Biochemist: A phenylalanine sits in a loop at this site on a bacterial DUF695 domain-containing protein. How does the minibinder meet it?

The target sequence is MPEHALIAHFKLSDAGFGTPAERQDFMSLEPKLEAALKASGVGLFDGNEFGDGECVWYMYGPDADALFRVAEPIIREGRPRPGSFVVKRRGAPGDPEAKEETVQL

The starting binder is QKQIFPENPKPVRVLSIRPAETIGRRARKYAGYDKIVLQLGVPVSDARLAELLKDLDPSKIETFYQ

In silico complex, binder last:
Amino acid sequence: MPEHALIAHFKLSDAGFGTPAERQDFMSLEPKLEAALKASGVGLFDGNEFGDGECVWYMYGPDADALFRVAEPIIREGRPRPGSFVVKRRGAPGDPEAKEETVQL
Amino acid sequence: QKQIFPENPKPVRVLSIRPAETIGRRARKYAGYDKIVLQLGVPVSDARLAELLKDLDPSKIETFYQ
């Protein structure tokens, strides 16, 4: 089965890295997210990024809908700002047949 | 954490890798930045790291380990 992804984009309060408090808030949620994905067996957390006014979480597993079902409560704990969104990728990275769906937060 | 977030953020992207199988596939995204600050949260062999970063510009990469 092709690999799916869930990529959460959190809009930050500035055009850069966000405030120190914002960065700490997202970083403090990541162990909870990692544990939830592992415990449910839906996938793994593959890291984060900060820059250009966003924080991004990368998650991978066989089913992007299952990834979102487990991750969504934790994503909502991050209190996403308007302009935040999630991308569900249904297929392998680099596969031209992979479908992407954007879910506004 | 503060030492990896410089004052001028626009040319810089800060990453935390847990084993990021796909970082190289985002190379086009990173081409627009002058610097990539990479924080490694798990042990990664030199050979594995070189493979993960093969499509990125090494002159832009600054690596930190926890």
């Amino acid at each position: 089965m092709p690999e799916h992804a869930l990529i959460a984009h959190f809009k930050l309060s500035d055009a850069g890295f966000g405030t120190p408090a914002e960065r700490q808030d997202f970083m403090s949620l990541e162990p909870k997210l990692e544990a939830a994905l592992k415990a449910s067996g839906v996938g793994l957390f593959d890291g984060n990024e900060f820059g250009d006014g966003e924080c991004v979480w990368y998650m991978y597993g066989p089913d992007a809908d299952a990834l979102f079902r487990v991750a969504e409560p934790i994503i909502r704990e991050g209190r996403p700002r308007p302009g935040s969104f999630v991308v569900k990728r249904r297929g392998a990275p680099g596969d031209p047949e992979a479908k992407e769906e954007t879910v506004q937060l | 954490q503060k030492q990896i977030f410089p004052e001028n953020p626009k040319p810089v992207r800060v990453l935390s890798i847990r084993p990021a199988e796909t970082i190289g596939r985002r190379a086009r995204k990173y081409a627009g930045y002058d610097k990539i600050v990479l924080q490694l949260g798990v042990p990664v062999s030199d050979a594995r790291l070189a493979e993960l970063l093969k499509d990125l510009d090494p002159s832009k990469i600054e690596t930190f380990y926890q």

Structural biologist: Nothing here has been made or assayed; structures and outcomes alike are computed. That residue is target Phe17, and binder Phe5, Pro6, Pro9, Val12 and Val14 gather around it. The binder's first strand pairs with the backbone of target Asn48 and Phe50, while binder Arg13, Arg26 and Lys29 form salt bridges with target Glu49.

Biochemist: Does changing binder Arg25 to Glu make it stick better?

Structural biologist: No, predicted binding is worse. Arg25, in the binder's first helix, rests against target Pro93, whereas the mutant cannot be placed reliably. That contact alone doesn't explain the loss. The starting design remains our template, the one each mutant builds on.

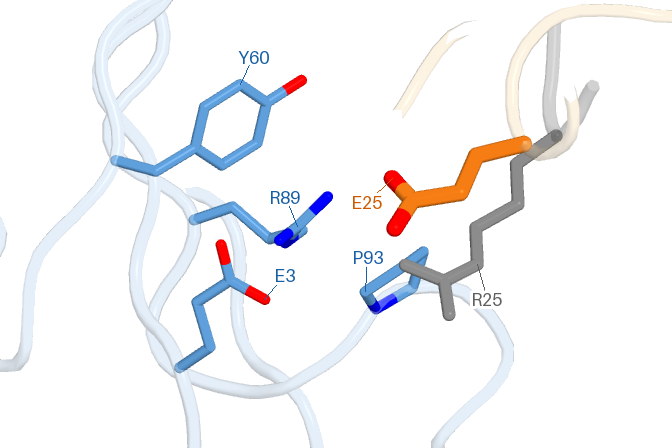
Arg25 to Glu, with the old side chain gray, the new one orange, and target Glu3, Tyr60, Arg89 and Pro93 blue. Throughout, dashed lines are the polar contacts of just the one model drawn; the description keeps to bonds found in a majority of the models.

Biochemist: Is Val14 to Leu bad news for binding?

Structural biologist: Yes, predicted binding suffers badly. Val14, in the first strand, touches target Phe17 and pairs its backbone with target Phe50. With leucine, no dependable pose emerges. Valine branches at its beta carbon, which suits strands, so I suspect shape matters beyond hydrophobicity.

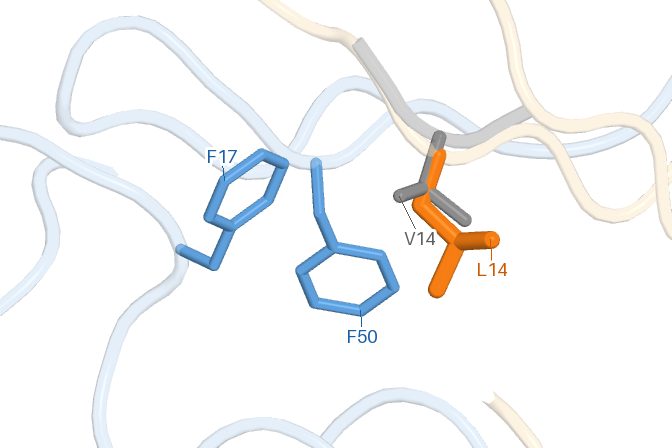
Val14 to Leu, beside target Phe17 and Phe50.

Biochemist: Would Phe5 to Tyr, Val14 to Glu, Ala20 to Leu and Tyr30 to Arg together tighten or loosen the grip?

Structural biologist: Loosen it greatly, by prediction, leaving the pose uncertain. In the template, Phe5 lies against target Phe17, Arg23, Met27 and Phe50, Ala20 grazes target Asp46, and Tyr30 hydrogen-bonds to target Glu49. Putting Glu14's charge beside target Phe17 could be costly, but no single replacement can be blamed.

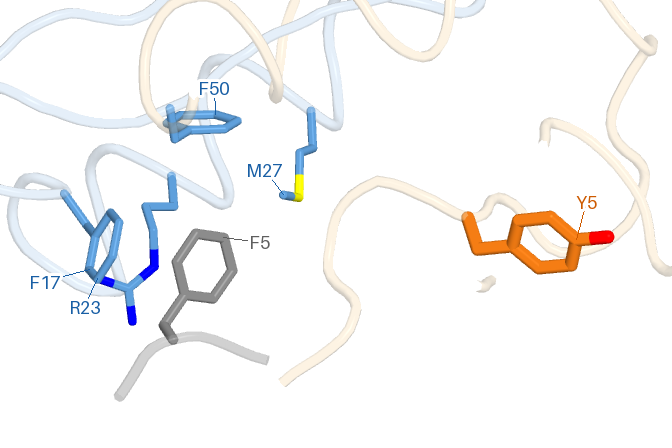
Phe5 to Tyr, with the mutant overlaid on the earlier pose, near target Phe17, Arg23, Met27 and Phe50.

Biochemist: What happens when the binder carries Val14 to Trp?

Structural biologist: Binding is expected to deteriorate, and the mutant has no clear placement. The indole may be too bulky for valine's spot against target Phe17, though size can't be everything, since the smaller leucine fares worse.

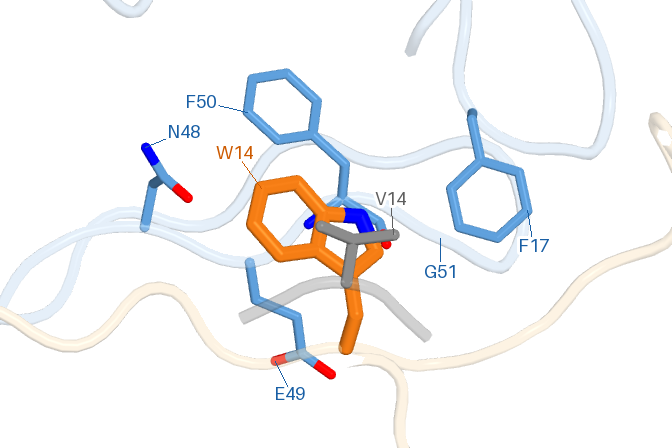
Val14 to Trp, with target Phe17 and the strand from Asn48 to Gly51.

Biochemist: Does Arg13 to Asn improve binding?

Structural biologist: No, it makes modelled binding worse. From the first strand, Arg13 forms salt bridges with target Glu49 and Glu54 and hydrogen-bonds to the backbone of target Gly51. Short, neutral asparagine presumably can't serve that acidic patch, though its own contacts are uncertain.

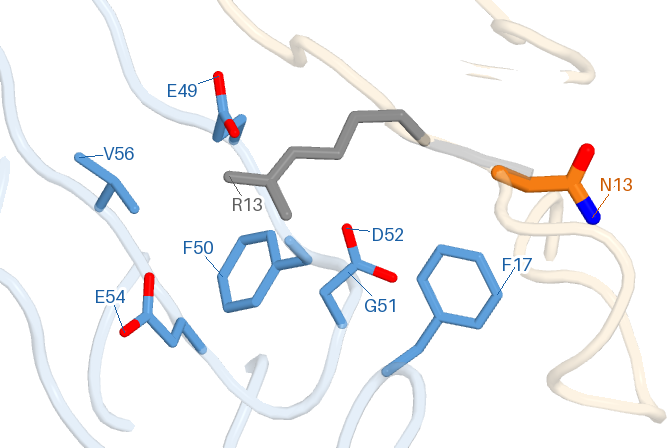
Arg13 to Asn, among target residues including Glu49, Gly51, Asp52 and Glu54.

Biochemist: Frankly, is Tyr33 to Pro bad news?

Structural biologist: No, good news: predicted binding rises sharply, and this becomes the template. Tyr33, in a loop, leans on target Asp52, while proline makes no lasting contact. Binder Gln3 now reaches target Met27 and Asn48, and binder Arg13 touches target Asp52 but loses its salt bridges. Proline may stiffen the loop; the contacts don't account for so large a gain.

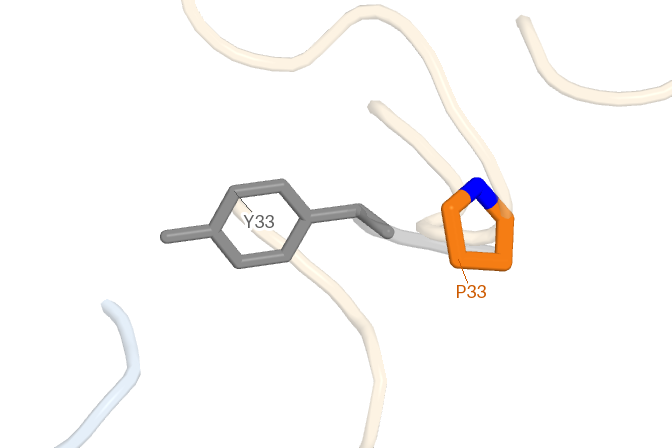
Tyr33 to Pro, with the old binder overlaid on the new pose and no target residue near enough to draw.

Biochemist: Would Pro19 to Arg tighten or loosen the grip?

Structural biologist: Tighten it considerably, the predictions say, so it joins the template. Proline in this loop touches only target Asp46. Arginine keeps that contact, lies along target Leu44 and Tyr60, and forms a salt bridge with target Glu3. Its backbone also hydrogen-bonds to target Asp46. Reach, charge and a backbone NH, which proline lacks, plausibly all help.

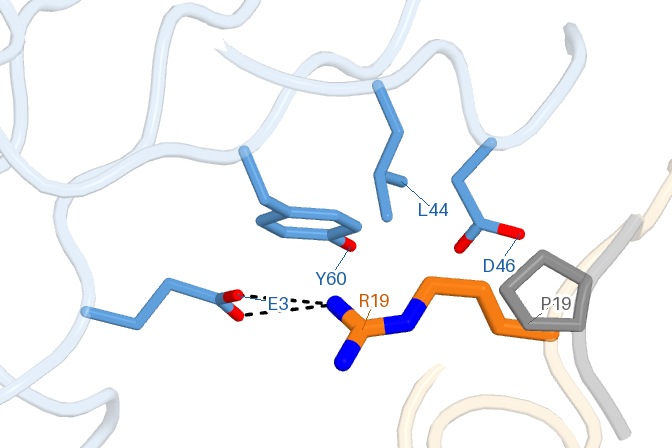
Pro19 to Arg, with target Glu3, Leu44, Asp46 and Tyr60.

Biochemist: What happens to binding with Ser16 to Ala?

Structural biologist: It is predicted to weaken, so serine stays. Either residue pairs its backbone with target Asn48, so the local contacts offer no explanation. Farther off, binder Arg13 loses a salt bridge to target Glu49 that the template had regained, and the loop contacts around target Phe17 shift.

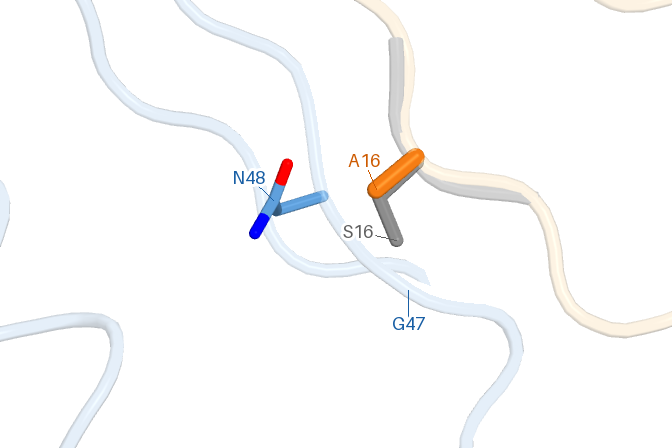
Ser16 to Ala, beside target Gly47 and Asn48.

Biochemist: Does Phe5 to Tyr alone make the binder stick better?

Structural biologist: No, predicted binding stays roughly where it is. Tyrosine keeps this loop against target Phe17 and Arg23 but loses target Phe50. The extra hydroxyl seems tolerated without benefit, and the template keeps phenylalanine.

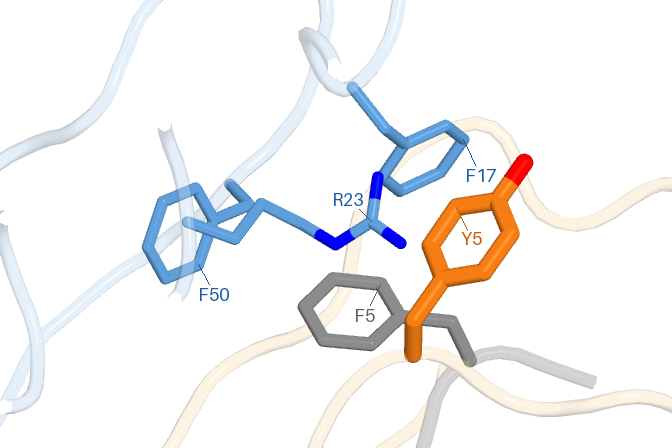
Phe5 to Tyr, with target Phe17, Arg23 and Phe50.

Biochemist: Is combining Gln3 to Tyr, Phe5 to Ser, Val12 to Phe and Arg26 to Ser bad news?

Structural biologist: Yes, computed binding falls steeply, with no trustworthy pose. The template's helical Arg26 forms salt bridges with target Asp46 and Glu49, hydrogen-bonds to the target backbone and rests on target Tyr58. Losing that network or Phe5's ring could hurt, as could the added bulk at binder positions 3 and 12. The effects can't be separated.

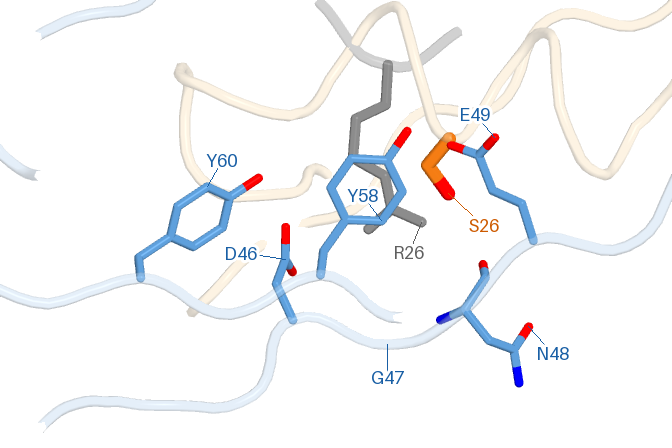
Arg26 to Ser, with the mutant overlaid on the earlier pose, near target Asp46, Asn48, Glu49 and Tyr58.

Biochemist: Would Gln3 to Leu, Pro11 to Gly, Pro33 to Tyr and Phe64 to Tyr tighten or loosen the hold?

Structural biologist: Tighten it, by prediction, and all four enter the template. Leu3 gives up glutamine's hydrogen bond to target Asn48, keeps target Met27 and adds target Phe50, a reasonable hydrophobic match. Gly11 loses proline's contact with target Phe17, as binder Pro6 and Pro9 return to that ring. Tyr33 touches and hydrogen-bonds to target Asp52, and position 64 has no stable contact either way. None earns individual credit, but Pro33 is evidently dispensable in this combination.

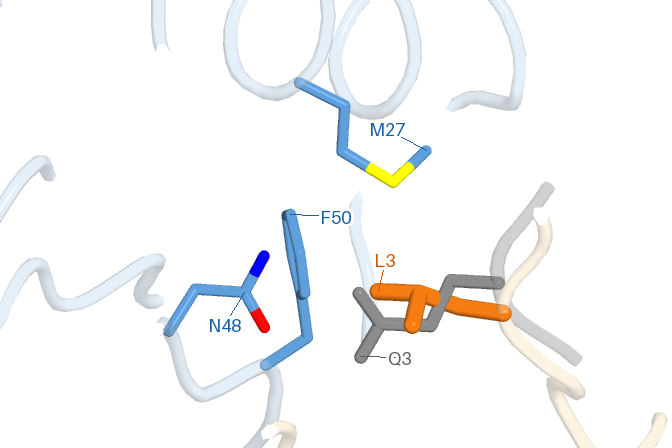
Gln3 to Leu, with target Met27, Asn48 and Phe50.

Biochemist: What happens with Leu3 to Gln, Val12 to Thr, Arg19 to Pro and Arg25 to Glu?

Structural biologist: Modelled binding deteriorates severely. Pro19 loses all of arginine's contacts, and Gln3 trades target Phe50 for Asn48. Thr12 still meets target Phe17, and Glu25 keeps target Pro93 but loses a hydrogen bond to target Tyr60. The earlier single replacements make positions 19 and 25 my suspects, though this mutant isolates neither.

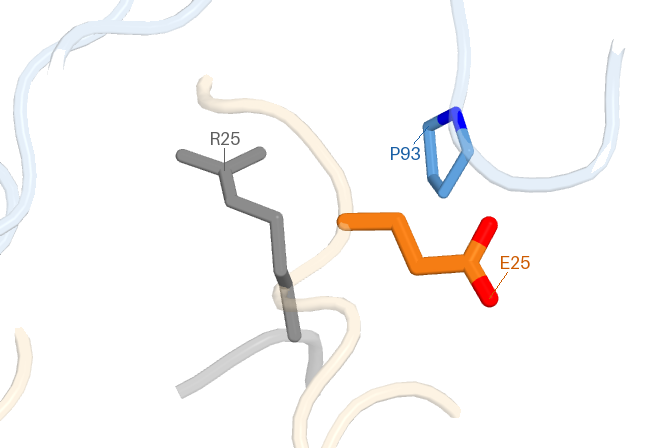
Arg25 to Glu, with the old binder overlaid on the new pose, beside target Pro93.

Biochemist: Does Lys29 to Leu help the binder stick?

Structural biologist: No, expected binding hardly moves, so lysine stays. From the helix it hydrogen-bonds to target Tyr58, which leucine merely brushes. That bond apparently contributes little.

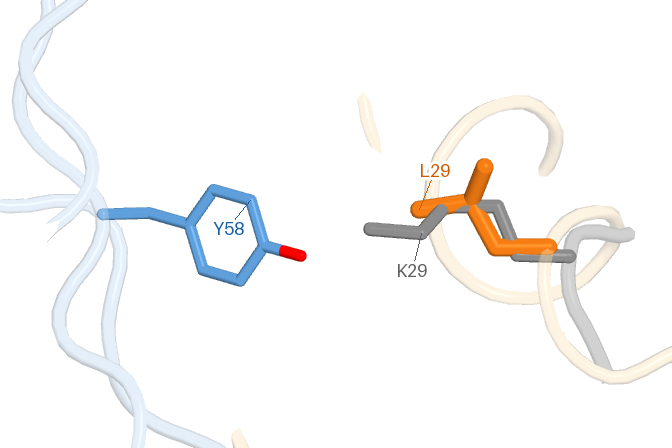
Lys29 to Leu, next to target Tyr58.

Biochemist: Is Val12 to Arg bad news?

Structural biologist: No, the prediction is neutral, and the template stands. Val12 sits against target Phe17, while arginine only skims target Phe17 and Gly51. This strand position seems forgiving, but the added charge finds no acidic partner.

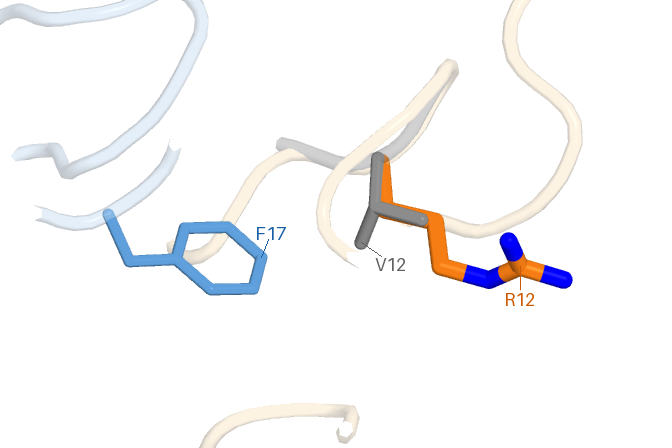
Val12 to Arg, beside target Phe17.

Biochemist: Would Arg25 to Tyr tighten or loosen the grip?

Structural biologist: Neither, going by the prediction, so arginine remains. Tyrosine still rests on target Pro93. It loses the hydrogen bond to target Tyr60 but removes a positive charge near target Arg89, and those effects may cancel. Glutamate's poor showing suggests that relieving the repulsion isn't sufficient.

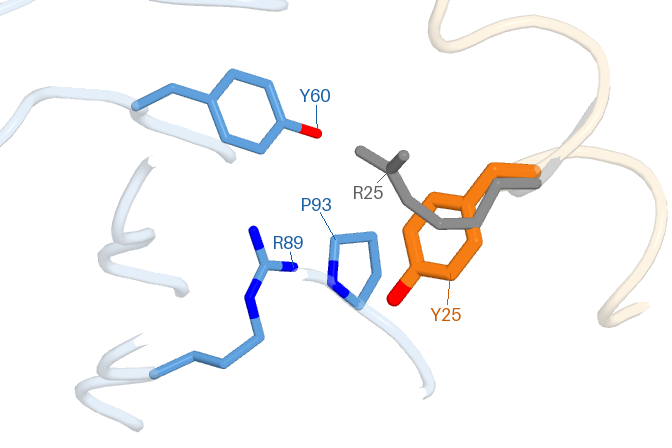
Arg25 to Tyr, with target Tyr60, Arg89 and Pro93.

Biochemist: What happens when the binder carries Phe5 to Leu?

Structural biologist: Predicted binding stays level, and the template is unchanged. Like tyrosine, leucine holds target Phe17 and Arg23 and loses target Phe50, while binder Leu3 picks up target Arg23. A sizeable nonpolar surface may be enough here, aromatic or not.

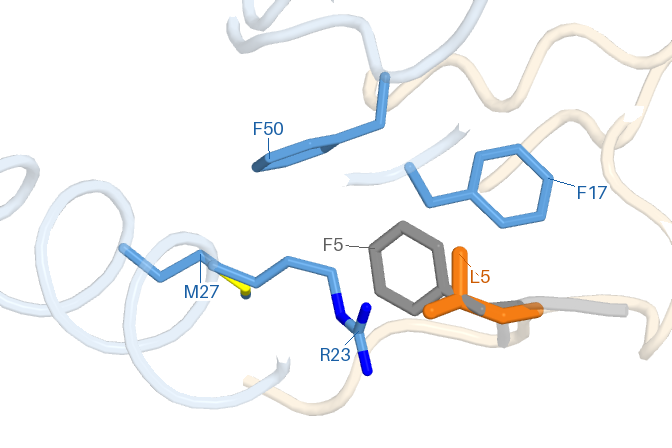
Phe5 to Leu, with target Phe17, Arg23, Met27 and Phe50.

Biochemist: Does Thr22 to Tyr make it stick better?

Structural biologist: No, computed binding is about the same, so threonine stays. Both lie against target Asp46 and Tyr60 from the helix, but tyrosine hydrogen-bonds to target Glu3 instead of Asp46. Binder Arg19 meanwhile loses target Glu3 and Tyr60, so tyrosine may just be taking over a neighbor's partners.

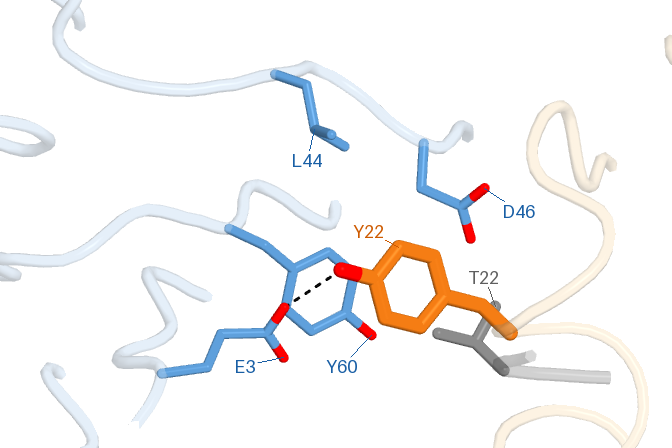
Thr22 to Tyr, with target Glu3, Leu44, Asp46 and Tyr60.

Biochemist: Is Val14 to Ile bad news for binding?

Structural biologist: No, it's predicted to be neutral, and valine is kept. Isoleucine preserves the contact with target Phe17 and the backbone pairing with target Phe50. Unlike leucine and tryptophan it is beta-branched, which supports the shape argument, although those mutants come from an earlier template.

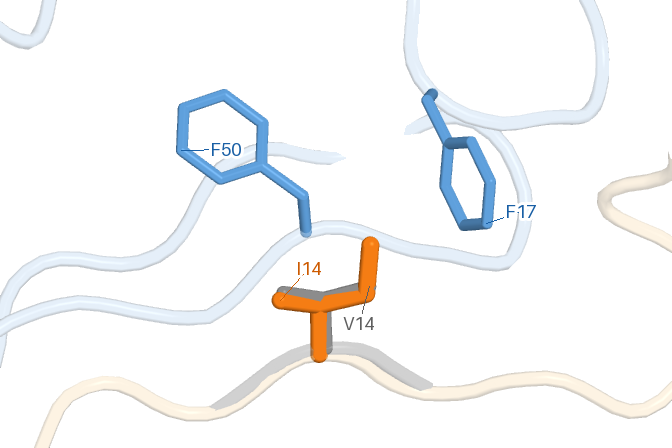
Val14 to Ile, beside target Phe17 and Phe50.

Biochemist: Which design comes out best overall?

Structural biologist: The one carrying Gln3 to Leu, Pro11 to Gly, Pro19 to Arg and Phe64 to Tyr, with position 33 back to tyrosine. It is predicted to bind far better than the start, with a confidently modelled interface.

Its sequence is QKLIFPENPKGVRVLSIRRAETIGRRARKYAGYDKIVLQLGVPVSDARLAELLKDLDPSKIETYYQ

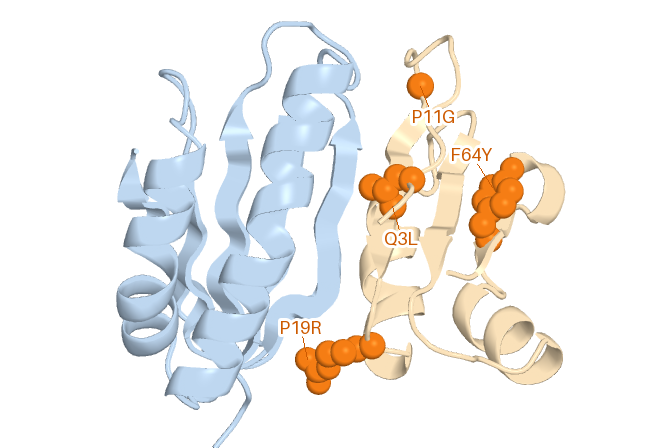
The final complex, with the target pale blue, the binder pale orange and side chains that differ from the start as orange spheres.

Biochemist: So what does this target want from a binder?

Structural biologist: The predictions favor a binder backbone paired along target Asp46, Asn48 and Phe50, with a beta-branched hydrophobic residue at binder position 14 and serine over alanine at 16. Nonpolar side chains at binder positions 3 and 5 cover target Phe17, Met27 and Phe50, though Leu3's benefit is never isolated.

They also favor long, positive side chains facing the acids: binder Arg13 toward target Glu49, Asp52 and Glu54, and especially binder Arg19 toward target Glu3 and Asp46. Binder Arg26 looks important too, on less direct evidence. Binder positions 12, 22 and 29 appear to have some latitude. The choices to avoid in the binder are leucine or tryptophan at 14, asparagine at 13, glutamate at 25 and proline at 19.